Student: What is the target?

Tutor: Interleukin-26, a cytokine, here from the salmon family. The site is a largely helical surface mixing hydrophobic and charged side chains.

Student: The target sequence is MRAMIAVTVGLLGLMFGHLDGRAPGGKPSNRPNCLQRTVSPRLINQLLYKTETLTNSLPTFPRKIYERLLPKICTTCAKKQLGIWEINKILDVYDNVFNQKSLEHLYPKHFEDLLARLVKDVQSCLVECPTRPKWTKTTIRKMENTFKKLDTNGTYKAIGEFKTVLLWISDMRERKGRSEEQCQ

The starting nanobody, numbered sequentially like the target, is QVQLVESGGGSVQAGGSLRLSCAASGSNVPFFMMGWYRQAPGKQRELVAAIFIGLRPIYADFVKGRFTISRDNAKNTVYLQMNSLKPEDTAVYYCKAETDGFLGGGDWYDYWGQGTQVTVSS

Co-folded model of the target and the binder:
């Protein structure tokens, strides 16, 4: 059960209009969300370490560096207002990037196993968000189309941005409050 | 432009401690990442520790527990407290800083310091 939207001292009169007749249970704001329960900080740190190592071993980019990939295809990603559906699609497209046979020689030991664990753990949280918000449809399609067309330099750019995906997952783990905030 | 200046290196006996500092100048915003690499003679440069905005610090397996990384974002400075030093820790220690376009827009840039020598004698 979920508390009504934020009650502050100054808003007591504005909140006066909601229900009587049955007690609404308030959800404690400190209740762990699904990602906090399922994705360990150790897993994030292991992937972060290996991604930092991988990124430093990539070939030197041309003097003209590509613009950021993820912020251009996802405005909510740029504003860090990701929902569980968006982060799951991001991980799906990254799973395809990292499973390219031509890139296997670049990956640190156990990287693919750790990534598979992260993908599975985040995916398990979709059960708490059974309906995909309609507003995410365009973003998801844009991600799929863009990632299918990456050339070699774009693929290296995408790999470099994976540390930011790990940051976004960590931010989502630390969000205070209700599980439905992750469905946005 | 961005410049990284390391300090705090030197010689110490095994079991001793050193504190490395790396001050960044030429940037108006905090770096996404600041960290330390090291390179011993005849070896490849390797990650020691790094700290990212919004994430827990990372450490190489060989230094975890003995070293502590921290940063002061107001000063754009990263520190490496090194305790219980071993002769195997002898290396040139390099500071790295990485911009992040999502913090300020634009492209990725990596910046490296010139390195500071750490020597640990038996």
């Amino acid at each position: 059960m979920r508390a009504m939207i934020a009650v502050t001292v100054g808003l007591l009169g504005l909140m006066f209009g909601h229900l009587d007749g049955r007690a609404p249970g308030g959800k404690p704001s400190n209740r762990p969300n699904c990602l906090q329960r399922t994705v360990s900080p150790r897993l994030i740190n292991q992937l972060l370490y290996k991604t930092e190592t991988l990124t430093n071993s990539l070939p030197t980019f041309p003097r003209k560096i590509y613009e950021r990939l993820l912020p251009k295809i996802c405005t909510t990603c740029a504003k860090k207002q990701l929902g569980i559906w968006e982060i799951n699609k991001i991980l799906d497209v990254y799973d395809n990037v990292f499973n390219q046979k031509s890139l296997e020689h670049l990956y640190p030991k156990h990287f693919e196993d750790l990534l598979a664990r992260l993908v599975k753990d985040v995916q398990s949280c979709l059960v708490e968000c059974p309906t995909r918000p309609k507003w995410t449809k365009t973003t998801i399609r844009k991600m799929e189309n863009t990632f299918k067309k990456l050339d070699t330099n774009g693929t290296y750019k995408a790999i470099g941005e994976f540390k930011t995906v790990l940051l976004w997952i960590s931010d989502m783990r630390e969000r205070k409050g209700r599980s439905e905030e992750q469905c946005q | 432009q961005v410049q990284l200046v390391e300090s705090g290196g030197g010689s110490v006996q095994a079991g001793g401690s050193l504190r490395l500092s790396c001050a960044a100048s030429g940037s108006n915003v905090p770096f996404f990442m600041m960290g330390w690499y090291r390179q011993a003679p005849g070896k490849q440069r390797e990650l020691v520790a790094a700290i990212f905005i919004g994430l827990r610090p990372i450490y190489a397996d060989f230094v975890k527990g003995r070293f502590t990384i921290s940063r002061d974002n107001a000063k754009n400075t990263v520190y490496l407290q090194m305790n219980s030093l071993k002769p195997e820790d002898t290396a040139v220690y390099y500071c790295k800083a990485e911009t992040d376009g999502f913090l300020g827009g634009g492209d990725w840039y990596d910046y490296w310091g010139q390195g500071t020598q750490v020597t640990v004698s038996s």

How should I read the results?

Tutor: Structures and binding changes alike are computed predictions, not observations. Each step modifies the template, the best design so far.

Student: Binder Arg56 in CDR2 touches target Pro41, and Trp108 in CDR3 lies against target Arg68, Gly160 and Glu161. Before I order Arg56Val with Trp108Leu, do they hurt binding?

Tutor: No, they are predicted to help, and become part of the template. The pose shifts: Val56 reaches target Leu167 and Leu108 meets target Pro62. Binder Phe52 also gains Leu167, while binder Leu55 loses it. Smaller hydrophobic side chains may seat better, though neither substitution is isolated.

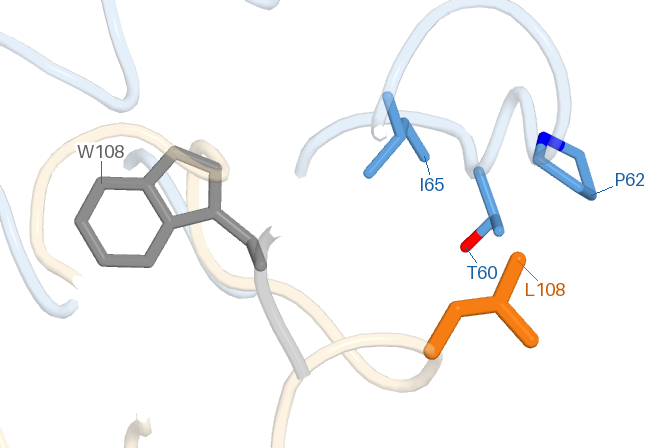
Trp108Leu near target Thr60, Pro62 and Ile65, with the old binder superposed on the new pose, the old side chain gray, the new orange and target residues blue. In every panel, a dashed line is a polar contact in that particular model; the description keeps to bonds found in a majority of the models.

Student: Binder Phe32 in CDR1 contacts target Lys163 and Leu167; Ile58 in CDR2 covers target Asn45, Leu48 and Tyr49. In CDR3, Asp100 pairs with target Arg68, and Tyr109 grazes target Pro62 and Lys64. Do Phe32Val, Ile58Val, Asp100Ser and Tyr109Leu make it less sticky?

Tutor: Yes, much less, by prediction. The pose moves, Val32 loses target Lys163, Val58 loses target Leu48, and both CDR3 positions disengage. Reduced packing and the missing salt bridge probably add up.

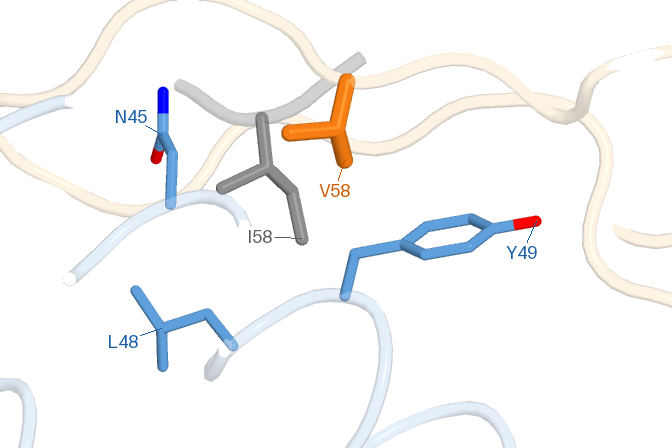
Ile58Val beside target Asn45, Leu48 and Tyr49.

Student: Binder Phe52 sits against target Leu48, Lys163 and Leu167, Leu103 touches target Arg68, and Gly104 and Tyr109 make glancing contacts. Are Phe52Tyr, Leu103Gly, Gly104Asp and Tyr109Glu deleterious?

Tutor: Yes, severely in the model, which finds no reliable pose. A hydroxyl may sit poorly between those leucines, but the CDR3 substitutions could also be responsible.

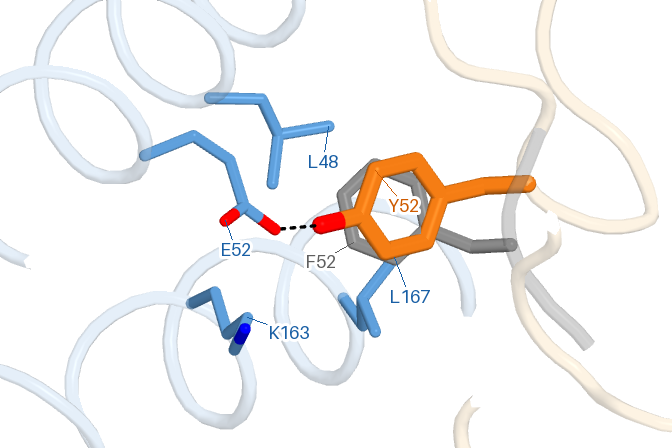
Phe52Tyr among target Leu48, Glu52, Lys163 and Leu167.

Student: Binder Tyr59 brushes target Tyr49, Glu98 pairs with target Lys163 near target Glu52, Gly101 makes a backbone hydrogen bond with target Thr164, and Leu108 touches target Pro62. Would ordering Tyr59Leu, Glu98Gln, Gly101Ala and Leu108Glu cost me binding?

Tutor: No, they are predicted to be essentially neutral, so the template stays. In a shifted pose, Gln98 hydrogen-bonds to target Lys163, trading a salt bridge for relief from like-charge repulsion. Glu108 pairs with target Arg63, while Ala101 loses the hydrogen bond. Gains and losses may cancel.

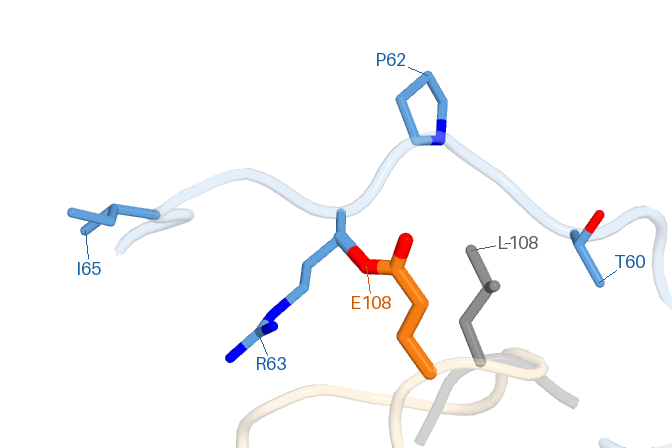
Leu108Glu near target Pro62, Arg63 and Ile65.

Student: Binder Phe52 lies against the target leucines, Pro57 skims target Asn45, Gly104 touches lightly, and Gly106 has no stable partner. Is it less sticky with Phe52Ile, Pro57Glu, Gly104Glu and Gly106Arg?

Tutor: Yes, far less in the prediction, with no convincing pose. Losing the aromatic ring could matter, as could altered loop shapes after replacing proline and glycines.

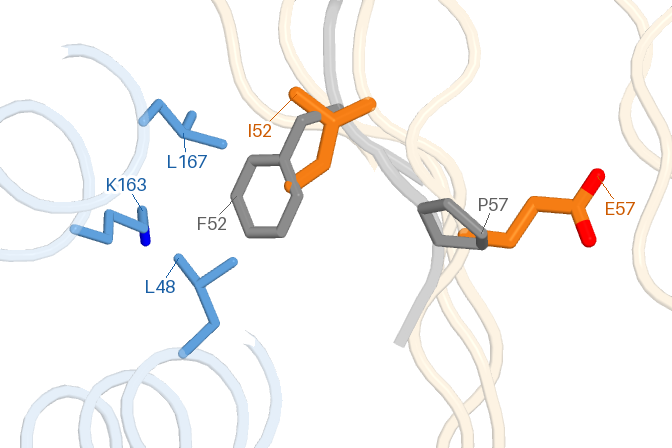
Phe52Ile and Pro57Glu with target Leu48, Lys163 and Leu167.

Student: Binder Ile58 covers target Asn45, Leu48 and Tyr49, which Tyr59 also brushes. Glu98 pairs with target Lys163, and Leu103 touches target Arg68. Are Ile58Asn, Tyr59Trp, Glu98His and Leu103Trp deleterious?

Tutor: Yes, strongly by prediction, and the binder docks differently. Asn58 hydrogen-bonds to target Asn45 but leaves Leu48, His98 only grazes target Lys163, and Trp103 disengages. New polar bonds apparently cannot repay these losses.

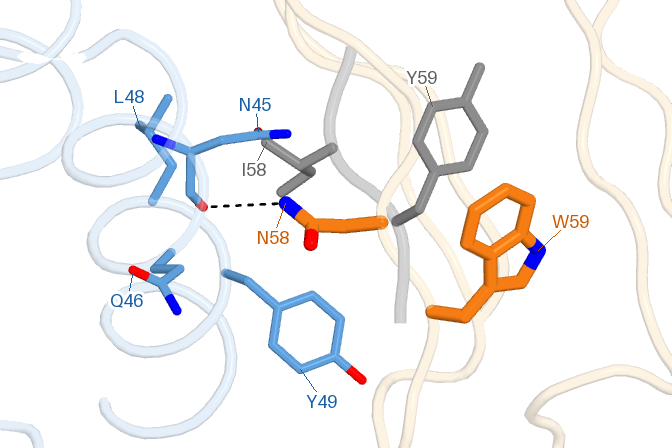
Ile58Asn and Tyr59Trp near target Asn45, Leu48 and Tyr49.

Student: Binder Phe102 nestles among target Arg68, Leu70, Pro71, Thr164 and Trp168, with a backbone hydrogen bond to Lys157. Asp100 pairs with target Arg68; Tyr59 and Tyr109 touch lightly. Before Tyr59His, Asp100Glu, Phe102Leu and Tyr109Phe go on my order sheet, do they hurt?

Tutor: Yes, predicted binding suffers. Leu102 contacts just target Gly160, Glu100 and Phe109 lose their partners, and binder Gly101 loses its hydrogen bond. Even conservative substitutions seem to unseat this loop.

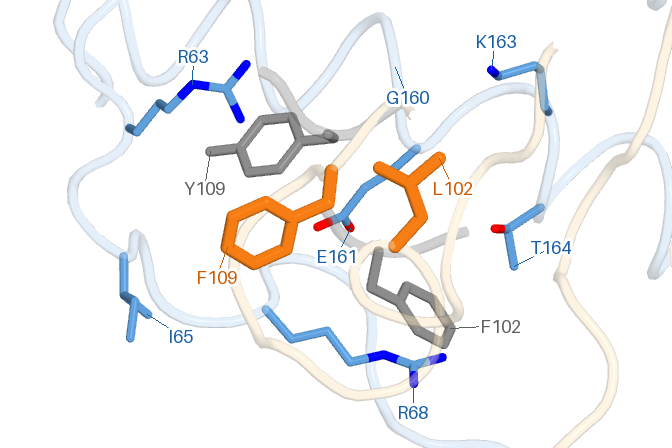
Phe102Leu and Tyr109Phe with target Arg63, Arg68, Gly160 and Thr164.

Student: Binder Ile58 and Phe102 keep those contacts in the template, with Gly101 bonded to target Thr164 and Leu103 on target Arg68. Do Ile58Leu, Gly101Tyr, Phe102Ser and Leu103Met reduce stickiness?

Tutor: Yes, the computed drop is large. The pose shifts, Leu58 loses target Asn45, Tyr101 meets target Glu161, Ser102 merely brushes target Arg68, and Met103 disengages. Plausibly, too little replaces the ring's packing.

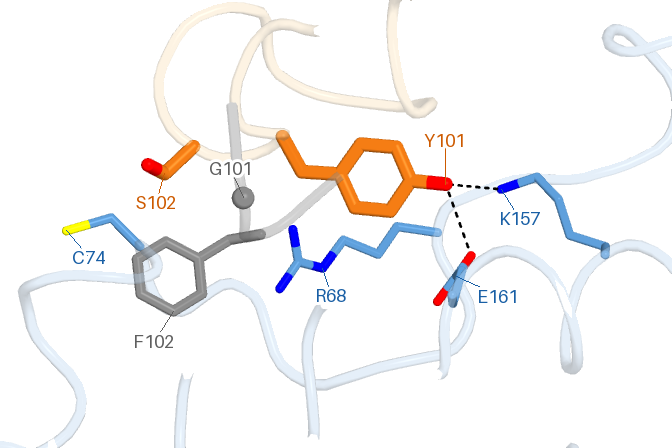
Phe102Ser and Gly101Tyr near target Arg68, Lys157 and Glu161, with the old binder superposed on the new pose.

Student: Binder Gly54 and Gly106 lack stable partners, Phe102 has its broad contact, and Gly104 skims target Thr55, Lys157, Gly160 and Glu161. Are Gly54Asn, Phe102Asp, Gly104Asp and Gly106Leu deleterious?

Tutor: No, they are predicted to be advantageous, giving a new template. With the pose shifted, Asn54 touches target Leu167 and hydrogen-bonds to target Asp171. Asp102 pairs with target Lys157, Leu106 makes a backbone hydrogen bond with target Lys64, and binder Asp110 pairs with target Arg63. Asp104 has no stable contact. Charge pairing may compensate for the lost ring, which leucine and serine could not offer, but the credit belongs to the set.

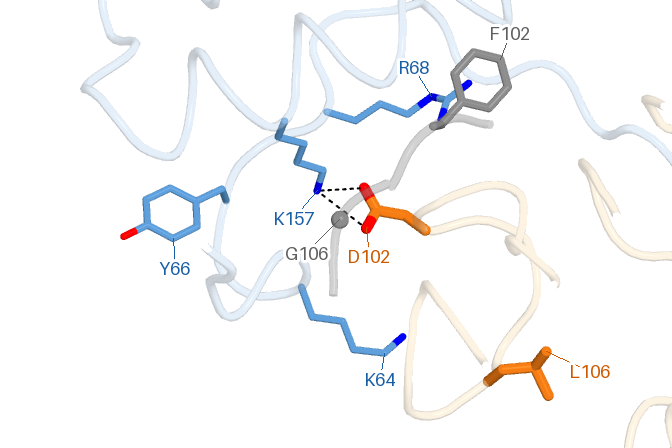
Phe102Asp and Gly106Leu near target Lys64, Arg68 and Lys157, with the old binder superposed on the new pose.

Student: Binder Val29 lacks a partner, while Phe32, Phe52 and Asn54 converge on target Leu167, with Asn54 also bonding to Asp171. If I order Val29Leu, Phe32Asp, Phe52Trp and Asn54Ile, does binding suffer?

Tutor: Yes, badly in the model, leaving no trustworthy pose. Aspartate beside a leucine, a bulkier ring and the removal of a hydrogen-bonding amide are all plausible causes.

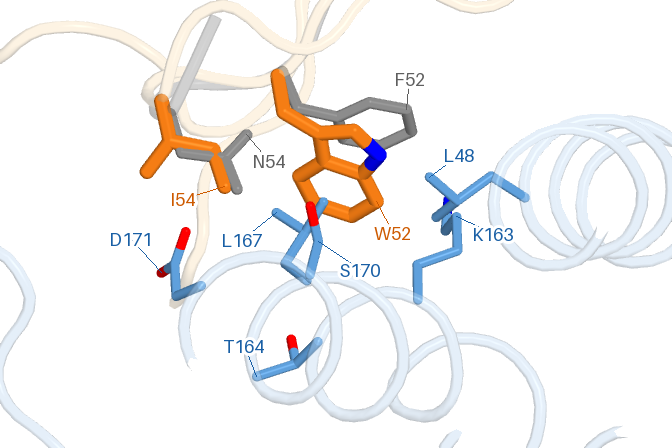
Phe52Trp and Asn54Ile, superposed on the template's pose, near target Leu48, Leu167 and Asp171.

Student: Binder Ile58 covers target Asn45, Leu48 and Tyr49, and Asp110 pairs with target Arg63. Is it less sticky with Ile58Gln and Asp110Ser?

Tutor: Yes, far less by prediction, without a dependable pose. Every Ile58 replacement so far accompanies a large drop, suggesting its branched hydrophobic shape matters, although losing the Asp110 charge may contribute.

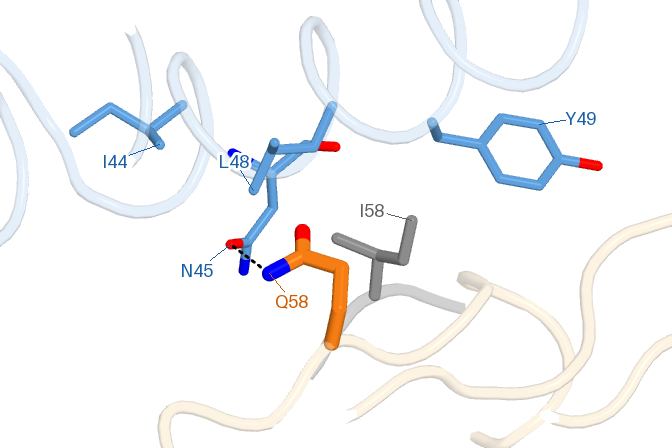
Ile58Gln beside target Asn45, Leu48 and Tyr49.

Student: Binder Phe32, Phe52 and Asn54 surround target Leu167, and Tyr109 now rests on target Arg63 and Lys64. Are Phe32Leu, Phe52Tyr, Asn54Tyr and Tyr109Ser deleterious?

Tutor: Yes, the predicted loss is large, and no credible pose emerges. The cluster around target Leu167 may need particular shapes, and serine offers little surface for packing.

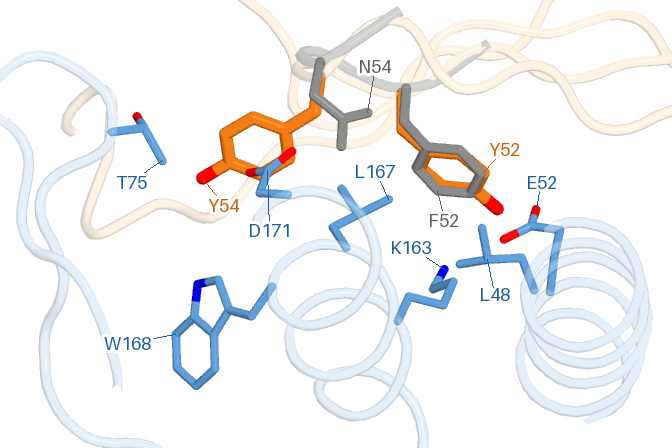
Asn54Tyr and Phe52Tyr, superposed on the template's pose, near target Leu48, Leu167 and Asp171.

Student: Binder Phe32 contacts target Lys163, Thr164 and Leu167, and Asp102 pairs with target Lys157. Leu106 bonds to target Lys64, which Tyr109 touches along with Arg63. Before I order Phe32Trp, Asp102Trp, Leu106Gly and Tyr109Trp, do they hurt?

Tutor: Yes, modelled binding weakens. The pose shifts and Trp102 spreads over target Thr55, Phe61, Arg63, Lys157 and Gly160. However, Trp32 keeps only target Leu167, Trp109 only target Arg63, and Gly106 loses the hydrogen bond. The salt bridges from binder positions 102 and 110 disappear, and added bulk apparently cannot replace them.

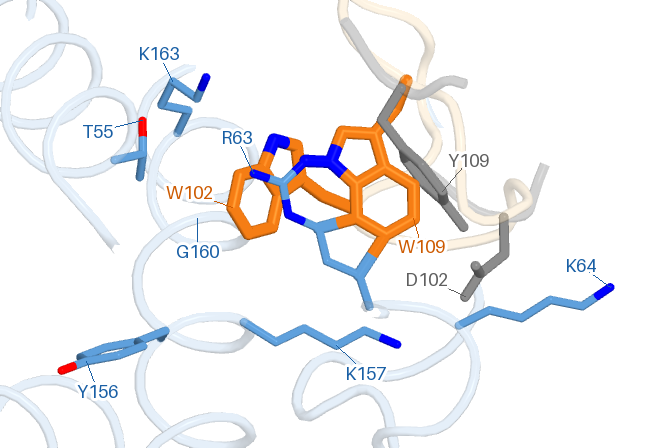
Asp102Trp and Tyr109Trp near target Thr55, Arg63, Lys64 and Lys157, with the old binder superposed on the new pose.

Student: Binder Met33 touches target Glu52, Leu103 grazes target Arg68, Asp104 is unpartnered, and Tyr109 rests on target Arg63 and Lys64. Do Met33Arg, Leu103Glu, Asp104Asn and Tyr109Gln make it less sticky?

Tutor: Yes, much less in the prediction, with no reliable pose. Arg33 and Glu103 look complementary to the nearby target charges, so the contacts leave this largely unexplained.

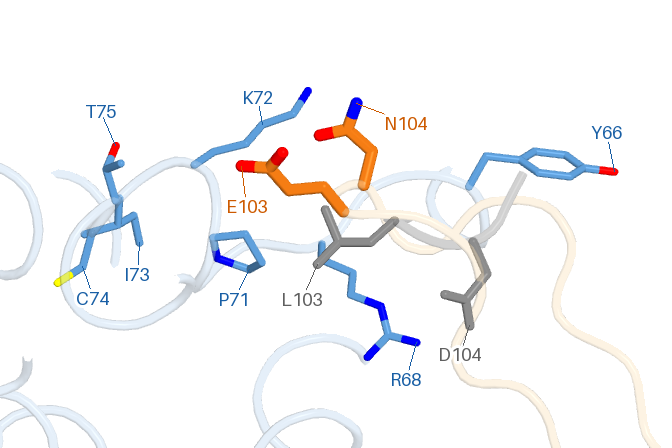
Leu103Glu and Asp104Asn near target Tyr66, Arg68 and Lys72.

Student: Binder Lys96 forms a salt bridge with target Glu52 and a hydrogen bond with Asn56, while Tyr109 contacts target Arg63 and Lys64. Are Lys96Asn and Tyr109Leu deleterious?

Tutor: Yes, markedly so by prediction. Asn96 loses both partners, Leu109 keeps only target Arg63, and in the shifted pose binder Asp102 parts from target Lys157. Asparagine probably lacks the necessary reach and charge, though Tyr109Leu may share the blame.

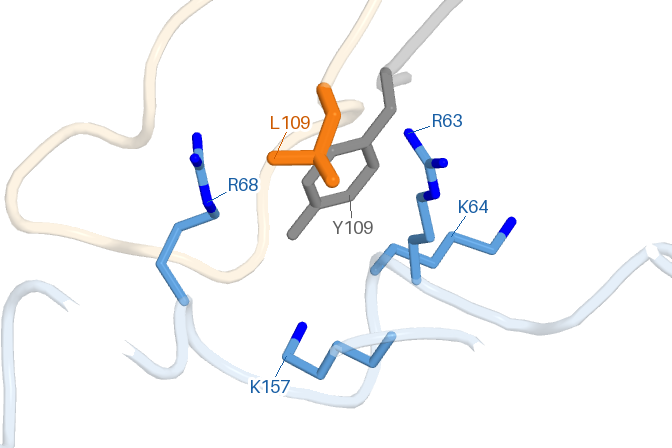
Tyr109Leu near target Arg63, Lys64 and Arg68.

Student: Which design is best overall?

Tutor: The template from step nine, carrying Gly54Asn, Arg56Val, Phe102Asp, Gly104Asp, Gly106Leu and Trp108Leu. It is predicted to bind far better than the start, with a confidently modelled interface.

Its sequence is QVQLVESGGGSVQAGGSLRLSCAASGSNVPFFMMGWYRQAPGKQRELVAAIFINLVPIYADFVKGRFTISRDNAKNTVYLQMNSLKPEDTAVYYCKAETDGDLDGLDLYDYWGQGTQVTVSS

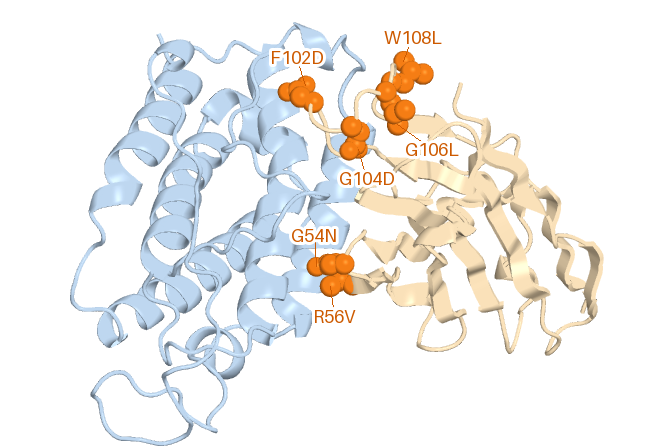
The final complex, with the target pale blue, the binder pale orange and side chains differing from the start as orange spheres.

Student: What does this target want from a binder?

Tutor: The predictions favor hydrophobic cover for target Leu48, Tyr49 and Leu167, supplied by binder Phe32, Phe52 and Ile58, with framework Leu47 and Ala60. Around that they favor matched polar groups: binder Lys96 and Tyr37 at target Glu52, Asn54 at target Asp171, and Asp102 and Asp110 at target Lys157 and Arg63. Binder Tyr109 lies along target Arg63 and Lys64, and position 98 can meet target Lys163 with glutamate or, apparently, glutamine.

Since the substitutions come in groups, these preferences are inferences. The predictions argue against resizing the binder's side chains at 32, 52 and 58 or making them polar, replacing Tyr109, or giving up the final salt bridges simply for bulk.